# Tuning a minibinder against a HicB family protein

The target is a predicted nuclease of the RNase H fold, HicB family, from Acidaminococcaceae.

Target sequence: MKDINFYMNLDYPYEITPEEDSGYHAEIPLLPGCIAHGETEEEALQYLNVAKCEWISGMLERHIPIPQPPYKVISVSHNWKRTGR

Starting binder: SEAERRRRRLRREMEEAIEEAELRNRRKRDRLKRLERALLRWVEERGADEVQYELILRVFLALVRLIAR

Folding the sequences together gives this model.
């Protein structure tokens, strides 16, 4: 069974935008209602990670399927391994 | 006297720290109000079923604990 650590390590696309008054709005569109606000972009992202954890934990407790982000294509992995580093 | 000067300096520095703490607390309350407004606007614009309502409240309360520290 996928746990909280599995989802927290997925690369969910997120958006951070300045607000008209002050600060920054942050959200994860694939997770409806997973939003946060911070005074800086870094703070907004940090708070968004907290929001993500709570959002996912709530869905896991209710046994509701959680959307996953698009799968990334890995097109250069064999090249970087060629040096043996 | 030197003791009197130290006492005045200490009081001034303590008063400045109190003022900074009060400003930080006002900022915290304002941030929580903005968060509340953003979450409520999201719900009003898109609607929320019972599960989404509970998740949004859960997120808000977690951020309250973080911001209010």
């Amino acid at each position: 069974m996928k746990d909280i650590n599995f989802y927290m390590n997925l690369d969910y696309p997120y958006e951070i935008t300045p607000e008209e008054d002050s600060g920054y709005h942050a959200e994860i569109p694939l997770l409806p209602g997973c939003i946060a606000h911070g005074e800086t972009e870094e703070e907004a992202l940090q708070y968004l990670n907290v929001a993500k954890c709570e959002w996912i934990s709530g869905m896991l407790e209710r046994h509701i399927p959680i959307p996953q982000p698009p799968y990334k294509v890995i097109s250069v992995s064999h090249n970087w391994k060629r040096t043996g580093r | 006297s030197e003791a009197e000067r130290r006492r005045r300096r200490l009081r001034r520095e303590m008063e400045e720290a109190i003022e900074e703490a009060e400003l930080r607390n006002r900022r915290k309350r304002d941030r929580l109000k903005r968060l509340e407004r953003a979450l409520l606007r999201w719900v009003e614009e898109r609607g929320a079923d019972e599960v989404q309502y509970e998740l949004i409240l859960r997120v808000f309360l977690a951020l309250v604990r973080l911001i209010a520290r």

Every structure and every effect on binding described here comes from computation, not experiment.

## 1. Arg34Thr

Grafting Arg34Thr onto the starting design is predicted to loosen its grip greatly. Arg34, on the binder's second helix, only brushes the target's Ser22 and His37, yet with threonine there the binder can no longer be placed reliably. Such light contacts don't explain so large a loss.

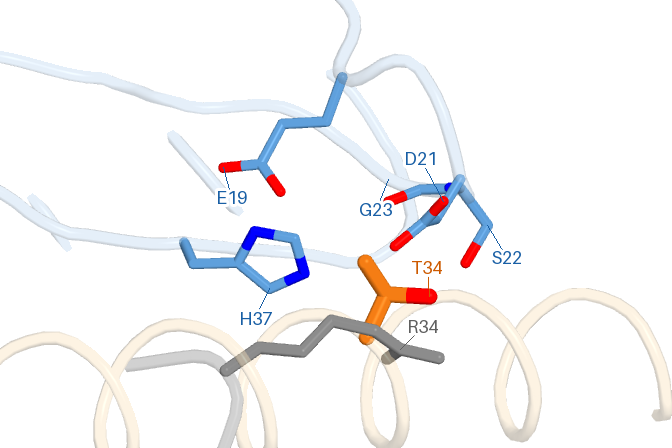
Arg34Thr laid onto the earlier pose, with the old side chain gray, the new one orange, and target Glu19, Asp21, Ser22 and His37 blue. Each close-up shows one of several predicted models, with close polar atoms joined by dashes; the text counts only contacts that most of the models share.

## 2. Leu66Glu

For the Leu66Glu variant, we'd expect much weaker binding than the running best's. Leu66, on the binder's third helix, rests against target Tyr47, and the glutamate version has no dependable binding mode. A charged group is probably a poor substitute for hydrocarbon beside that ring.

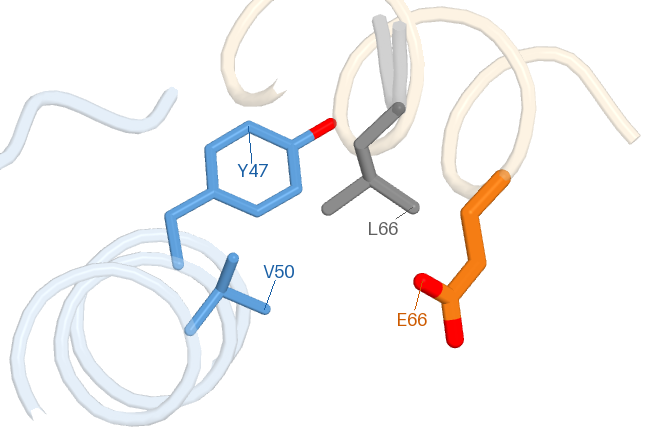
Leu66Glu laid onto the earlier pose, beside target Tyr47 and Val50.

## 3. Ala38Val

Under Ala38Val, predicted binding is better. The alanine on helix 2 hardly reaches target Ile35, whereas valine packs against target His37, plausibly filling spare room with its extra methyl groups. Salt bridges also appear from binder Arg37 to target Asp21 and from binder Arg46 to target Glu27. Val38 is carried forward.

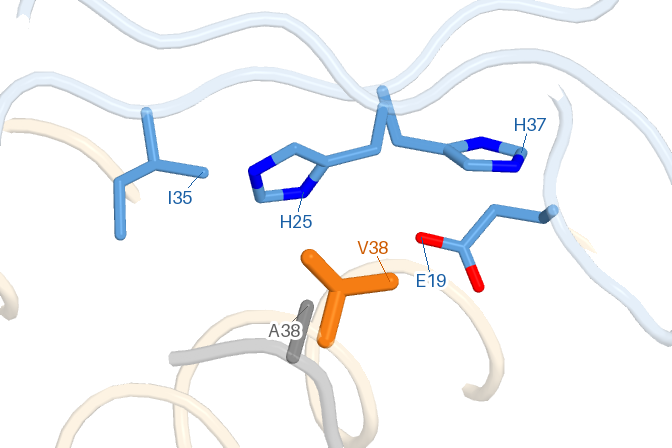
Ala38Val with target Glu19, His25, Ile35 and His37.

## 4. Leu39Arg

Adding Leu39Arg to the running best leaves its modelled grip about unchanged. Leucine on helix 2 lies against target Ile35, while arginine finds no lasting partner. Among other shifts, binder Phe60 picks up the contact with Ile35, which may offset the loss. The change is not kept.

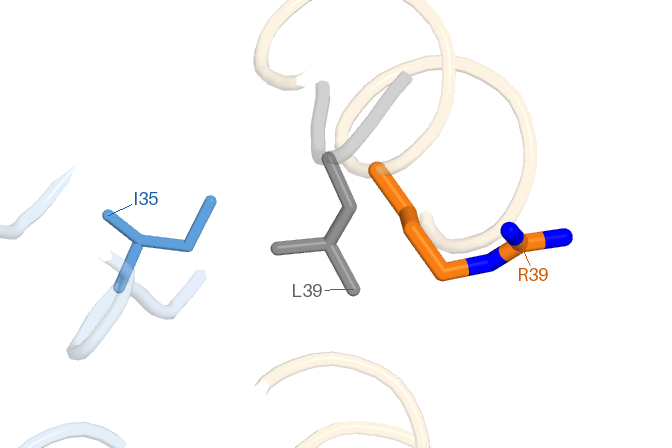
Leu39Arg beside target Ile35.

## 5. Arg65Met

We'd expect the Arg65Met variant to bind more weakly than the running best. Arg65, on helix 3, just grazes target Glu54, and methionine makes no stable contact. Removing a positive charge near that glutamate may cost some longer-range attraction. The binder's own Glu54 also stops packing against target Arg62.

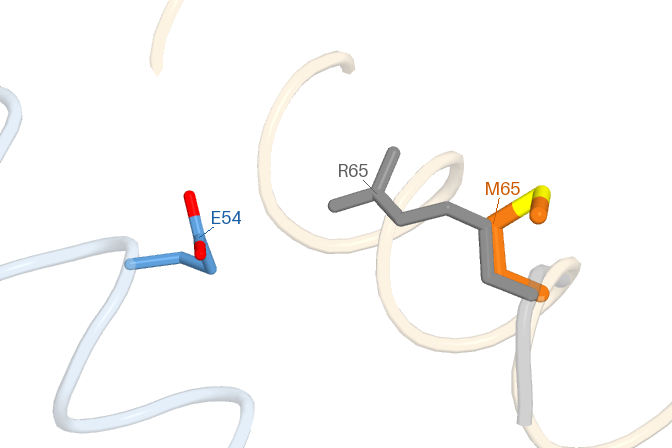
Arg65Met beside target Glu54.

## 6. Ile67Leu

With Ile67Leu, computed binding is worse. Both isomers meet target Tyr47 from the end of helix 3, but neighbouring binder Leu66 loses touch with target Val50. Moving the side chain's branch point seems enough to disturb the local fit.

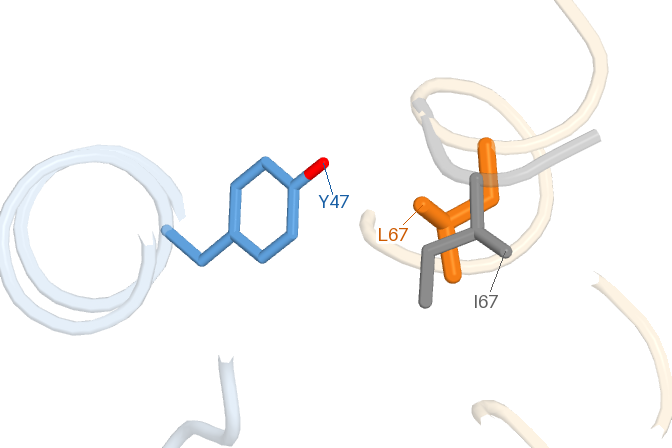
Ile67Leu next to target Tyr47.

## 7. Leu55Ile

Putting Leu55Ile into the running best loosens its predicted grip. Either side chain on helix 3 sits against the target's Trp55, Gly58 and Met59. Farther away, binder Arg34 rearranges its polar contacts and binder Arg37 loses its salt bridge to target Asp21. Isoleucine, branched closer to the backbone, may seat the binder a little differently.

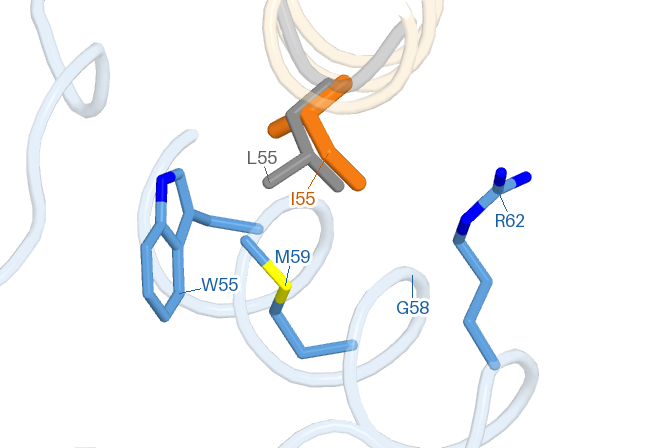
Leu55Ile with target Trp55, Gly58, Met59 and Arg62.

## 8. Leu55Phe

For Leu55Phe, we'd expect far weaker binding than the running best's. The ring keeps leucine's partners, but packing is lost between binder Glu54 and target Arg62, and between binder Arg58 and target Ser57. Target Gly58 allows a close approach to its helix, and a bulky ring probably props the surfaces apart.

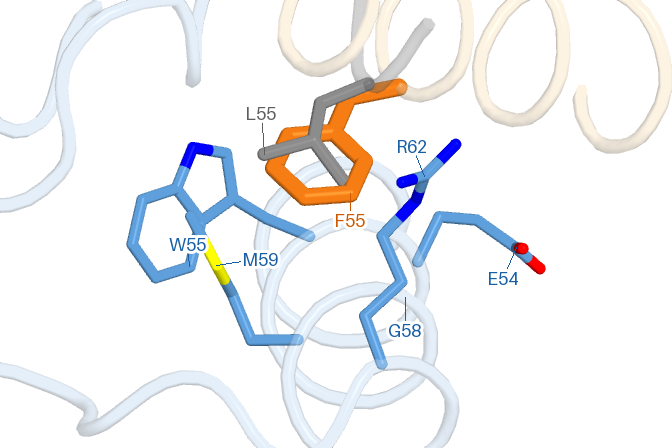
Leu55Phe among target Glu54, Trp55, Gly58, Met59 and Arg62.

## 9. Leu63Phe

Under Leu63Phe, modelled binding is much worse. From helix 3, leucine spans Ala36 on a target strand and Tyr47 and Val50 on a target helix. Phenylalanine retains only Tyr47, and binder Arg34 and Arg41 lose contacts too. The groove between strand and helix apparently has trouble accommodating the ring.

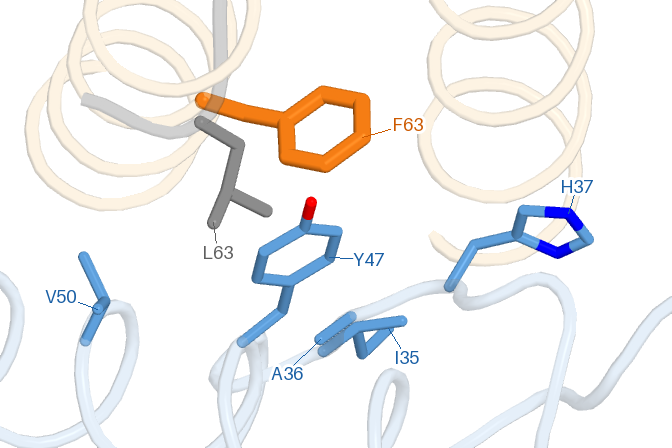
Leu63Phe with target Ile35, Ala36, His37, Tyr47 and Val50.

## 10. Val59Asn

Grafting Val59Asn onto the running best sharply weakens its computed hold. Valine, midway along the binding face of helix 3, contacts target Ala51, and with asparagine no convincing complex emerges. A likely reason is the cost of burying an amide without hydrogen-bond partners.

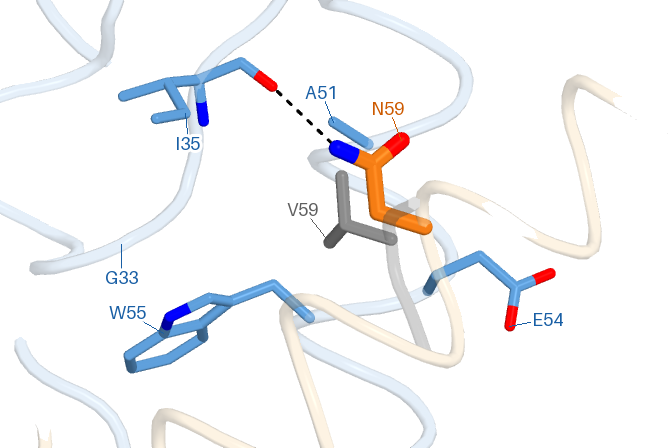
Val59Asn near target Gly33, Ile35, Ala51, Glu54 and Trp55.

## 11. Leu39Phe

We'd expect the Leu39Phe variant to bind far more strongly than the running best. Phenylalanine meets target Ile35 just as leucine does, perhaps covering it more fully with its broad ring. Binder Arg34 also gains a salt bridge to target Asp21, and binder Val59 reaches target Trp55. Phe39 joins Val38 in the running best.

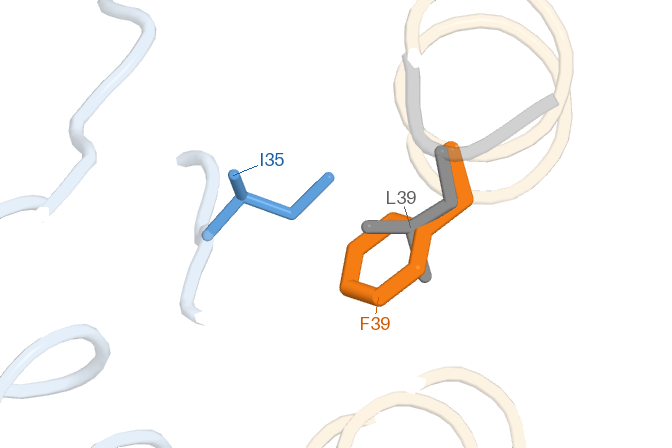
Leu39Phe beside target Ile35.

## 12. Arg31Lys

With Arg31Lys, predicted binding improves. Arginine on helix 2 pairs with the target's Glu39 and Glu43. Lysine keeps the Glu43 bridge and trades Glu39 for a hydrogen bond and packing with target Tyr47. The slimmer side chain may suit this corner better, even though binder Leu66 slips off target Val50. Lys31 is carried forward.

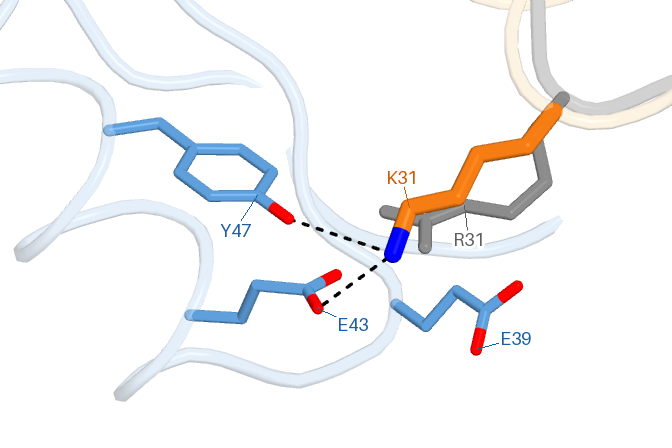
Arg31Lys with target Glu39, Glu43 and Tyr47.

## 13. Val38Leu

Introducing Val38Leu greatly loosens the running best's modelled grip. Valine nestles against target His37, whereas the leucine variant has no trustworthy docked position. Taken with the alanine comparison, this suggests a space that valine fills and leucine overfills.

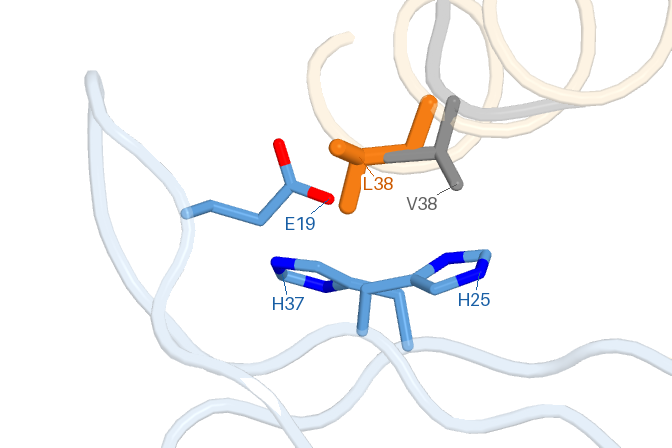
Val38Leu laid onto the earlier pose, near target Glu19, His25 and His37.

## 14. Phe39Arg

For Phe39Arg, we'd expect binding to fall far below the running best's. Arginine again finds no steady partner, binder Phe60 again takes up target Ile35, and binder Lys31 lets go of target Tyr47. Arginine roughly matches leucine at this position, so the drop probably reflects giving up phenylalanine's advantage.

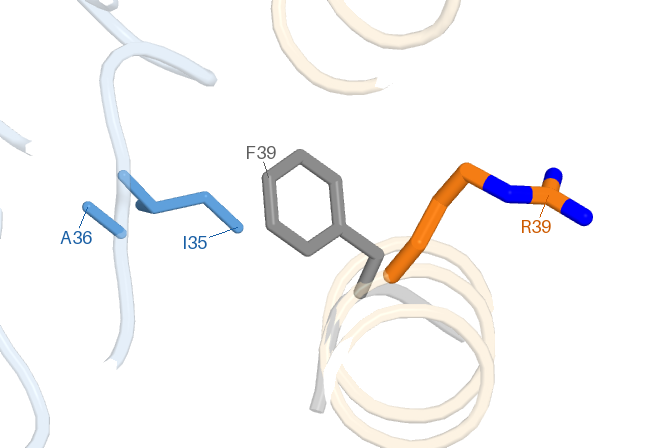
Phe39Arg beside target Ile35 and Ala36.

## 15. Leu35Arg

Under Leu35Arg, computed binding is much worse. Leucine on helix 2 only skims target His37. Arginine packs against it, hydrogen-bonds to its backbone and forms a salt bridge with target Glu43. Meanwhile binder Lys31 loses its hold on both Glu43 and Tyr47 of the target. The two positive side chains, a turn apart, appear to compete for one glutamate.

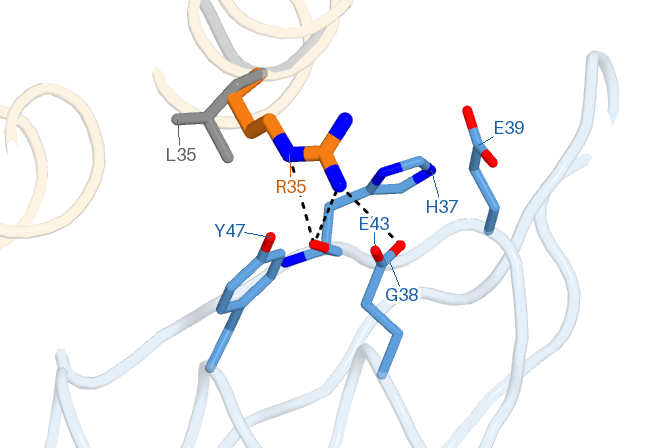
Leu35Arg with target His37, Gly38, Glu39, Glu43 and Tyr47.

## 16. Phe39Ile

Building Phe39Ile into the running best weakens its predicted hold. Isoleucine still touches target Ile35, while binder Lys31 shifts its packing from target Tyr47 to Glu39. Like leucine, this smaller aliphatic side chain presumably covers less surface than the ring.

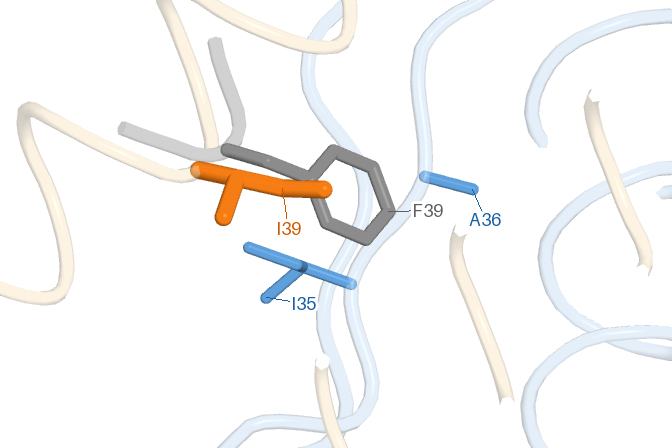
Phe39Ile next to target Ile35 and Ala36.

## 17. Leu66Val

We'd expect the Leu66Val variant to bind about on par with the running best. Valine keeps leucine's contact with target Tyr47 and adds target Val50, but binder Lys31 disengages from the tyrosine. These effects may cancel, and given the glutamate result, nonpolar character seems to matter more here than exact size. Leu66 stays.

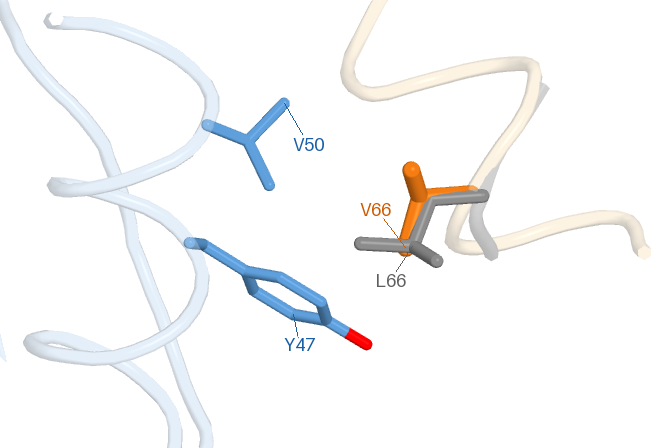
Leu66Val with target Tyr47 and Val50.

## 18. Leu35Phe

Under Leu35Phe, modelled binding is essentially unaffected. Where leucine scarcely reaches target His37, the ring lies against both it and target Tyr47. In what looks like an even trade, binder Lys31 loses that tyrosine and binder Leu63 loses target Ala36. Leu35 stays.

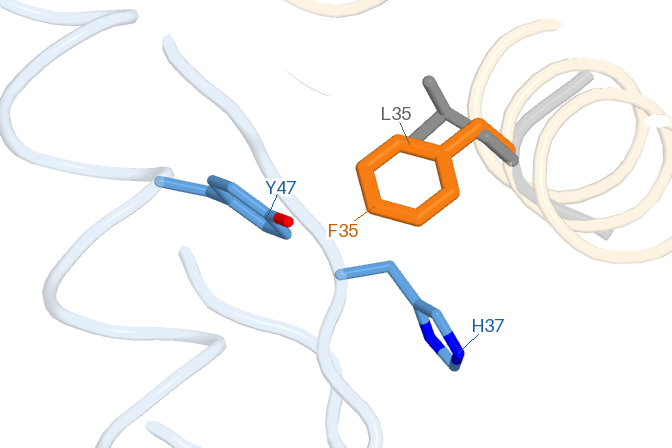
Leu35Phe with target His37 and Tyr47.

## The final design

The overall best carries Ala38Val, Leu39Phe and Arg31Lys, all on helix 2. It is predicted to bind far better than the starting design, and its interface is modelled with confidence.

Final binder: SEAERRRRRLRREMEEAIEEAELRNRRKRDKLKRLERVFLRWVEERGADEVQYELILRVFLALVRLIAR

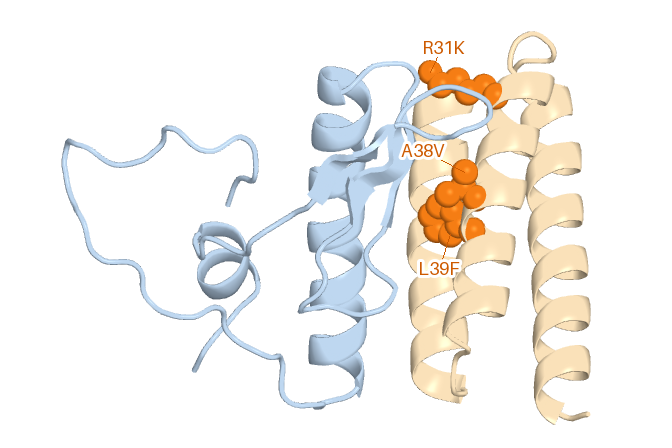
The final complex, with the target pale blue, the binder pale orange and the side chains changed by Arg31Lys, Ala38Val and Leu39Phe as orange spheres.

## What this target wants from a binder

Along binder helix 3, the predictions favor closely fitted aliphatic side chains. Leu55 lies over target Trp55, Gly58 and Met59, Val59 meets target Ala51 and Trp55, and Leu63 sits among target Ala36, Tyr47 and Val50. Isoleucine at 67 and either leucine or valine at 66 complete the packing against that tyrosine.

On helix 2, they favor phenylalanine at 39 against target Ile35, compact valine at 38 against target His37, and lysine at 31 reaching target Glu43 and Tyr47. Binder Trp42 covers target Pro32, Gly33 and Ile35, though no variant tests it.

Around this core, positive charge appears to suit the target's acidic surface. Binder Arg37, Arg41 and Arg46 pair with target Asp21, Glu19 and Glu27 respectively, and binder Arg58 with target Glu54 and Glu61. Binder Arg34 and Arg65 are also worth keeping, since the replacement tried at each lowers predicted binding.

The predictions argue against giving the binder asparagine at 59, glutamate at 66, phenylalanine at 55 or 63, leucine at 38, or arginine at 35 beside Lys31. Even exchanging leucine and isoleucine at 55 or 67 carries a computed cost, and any new contact has to be weighed against those it displaces.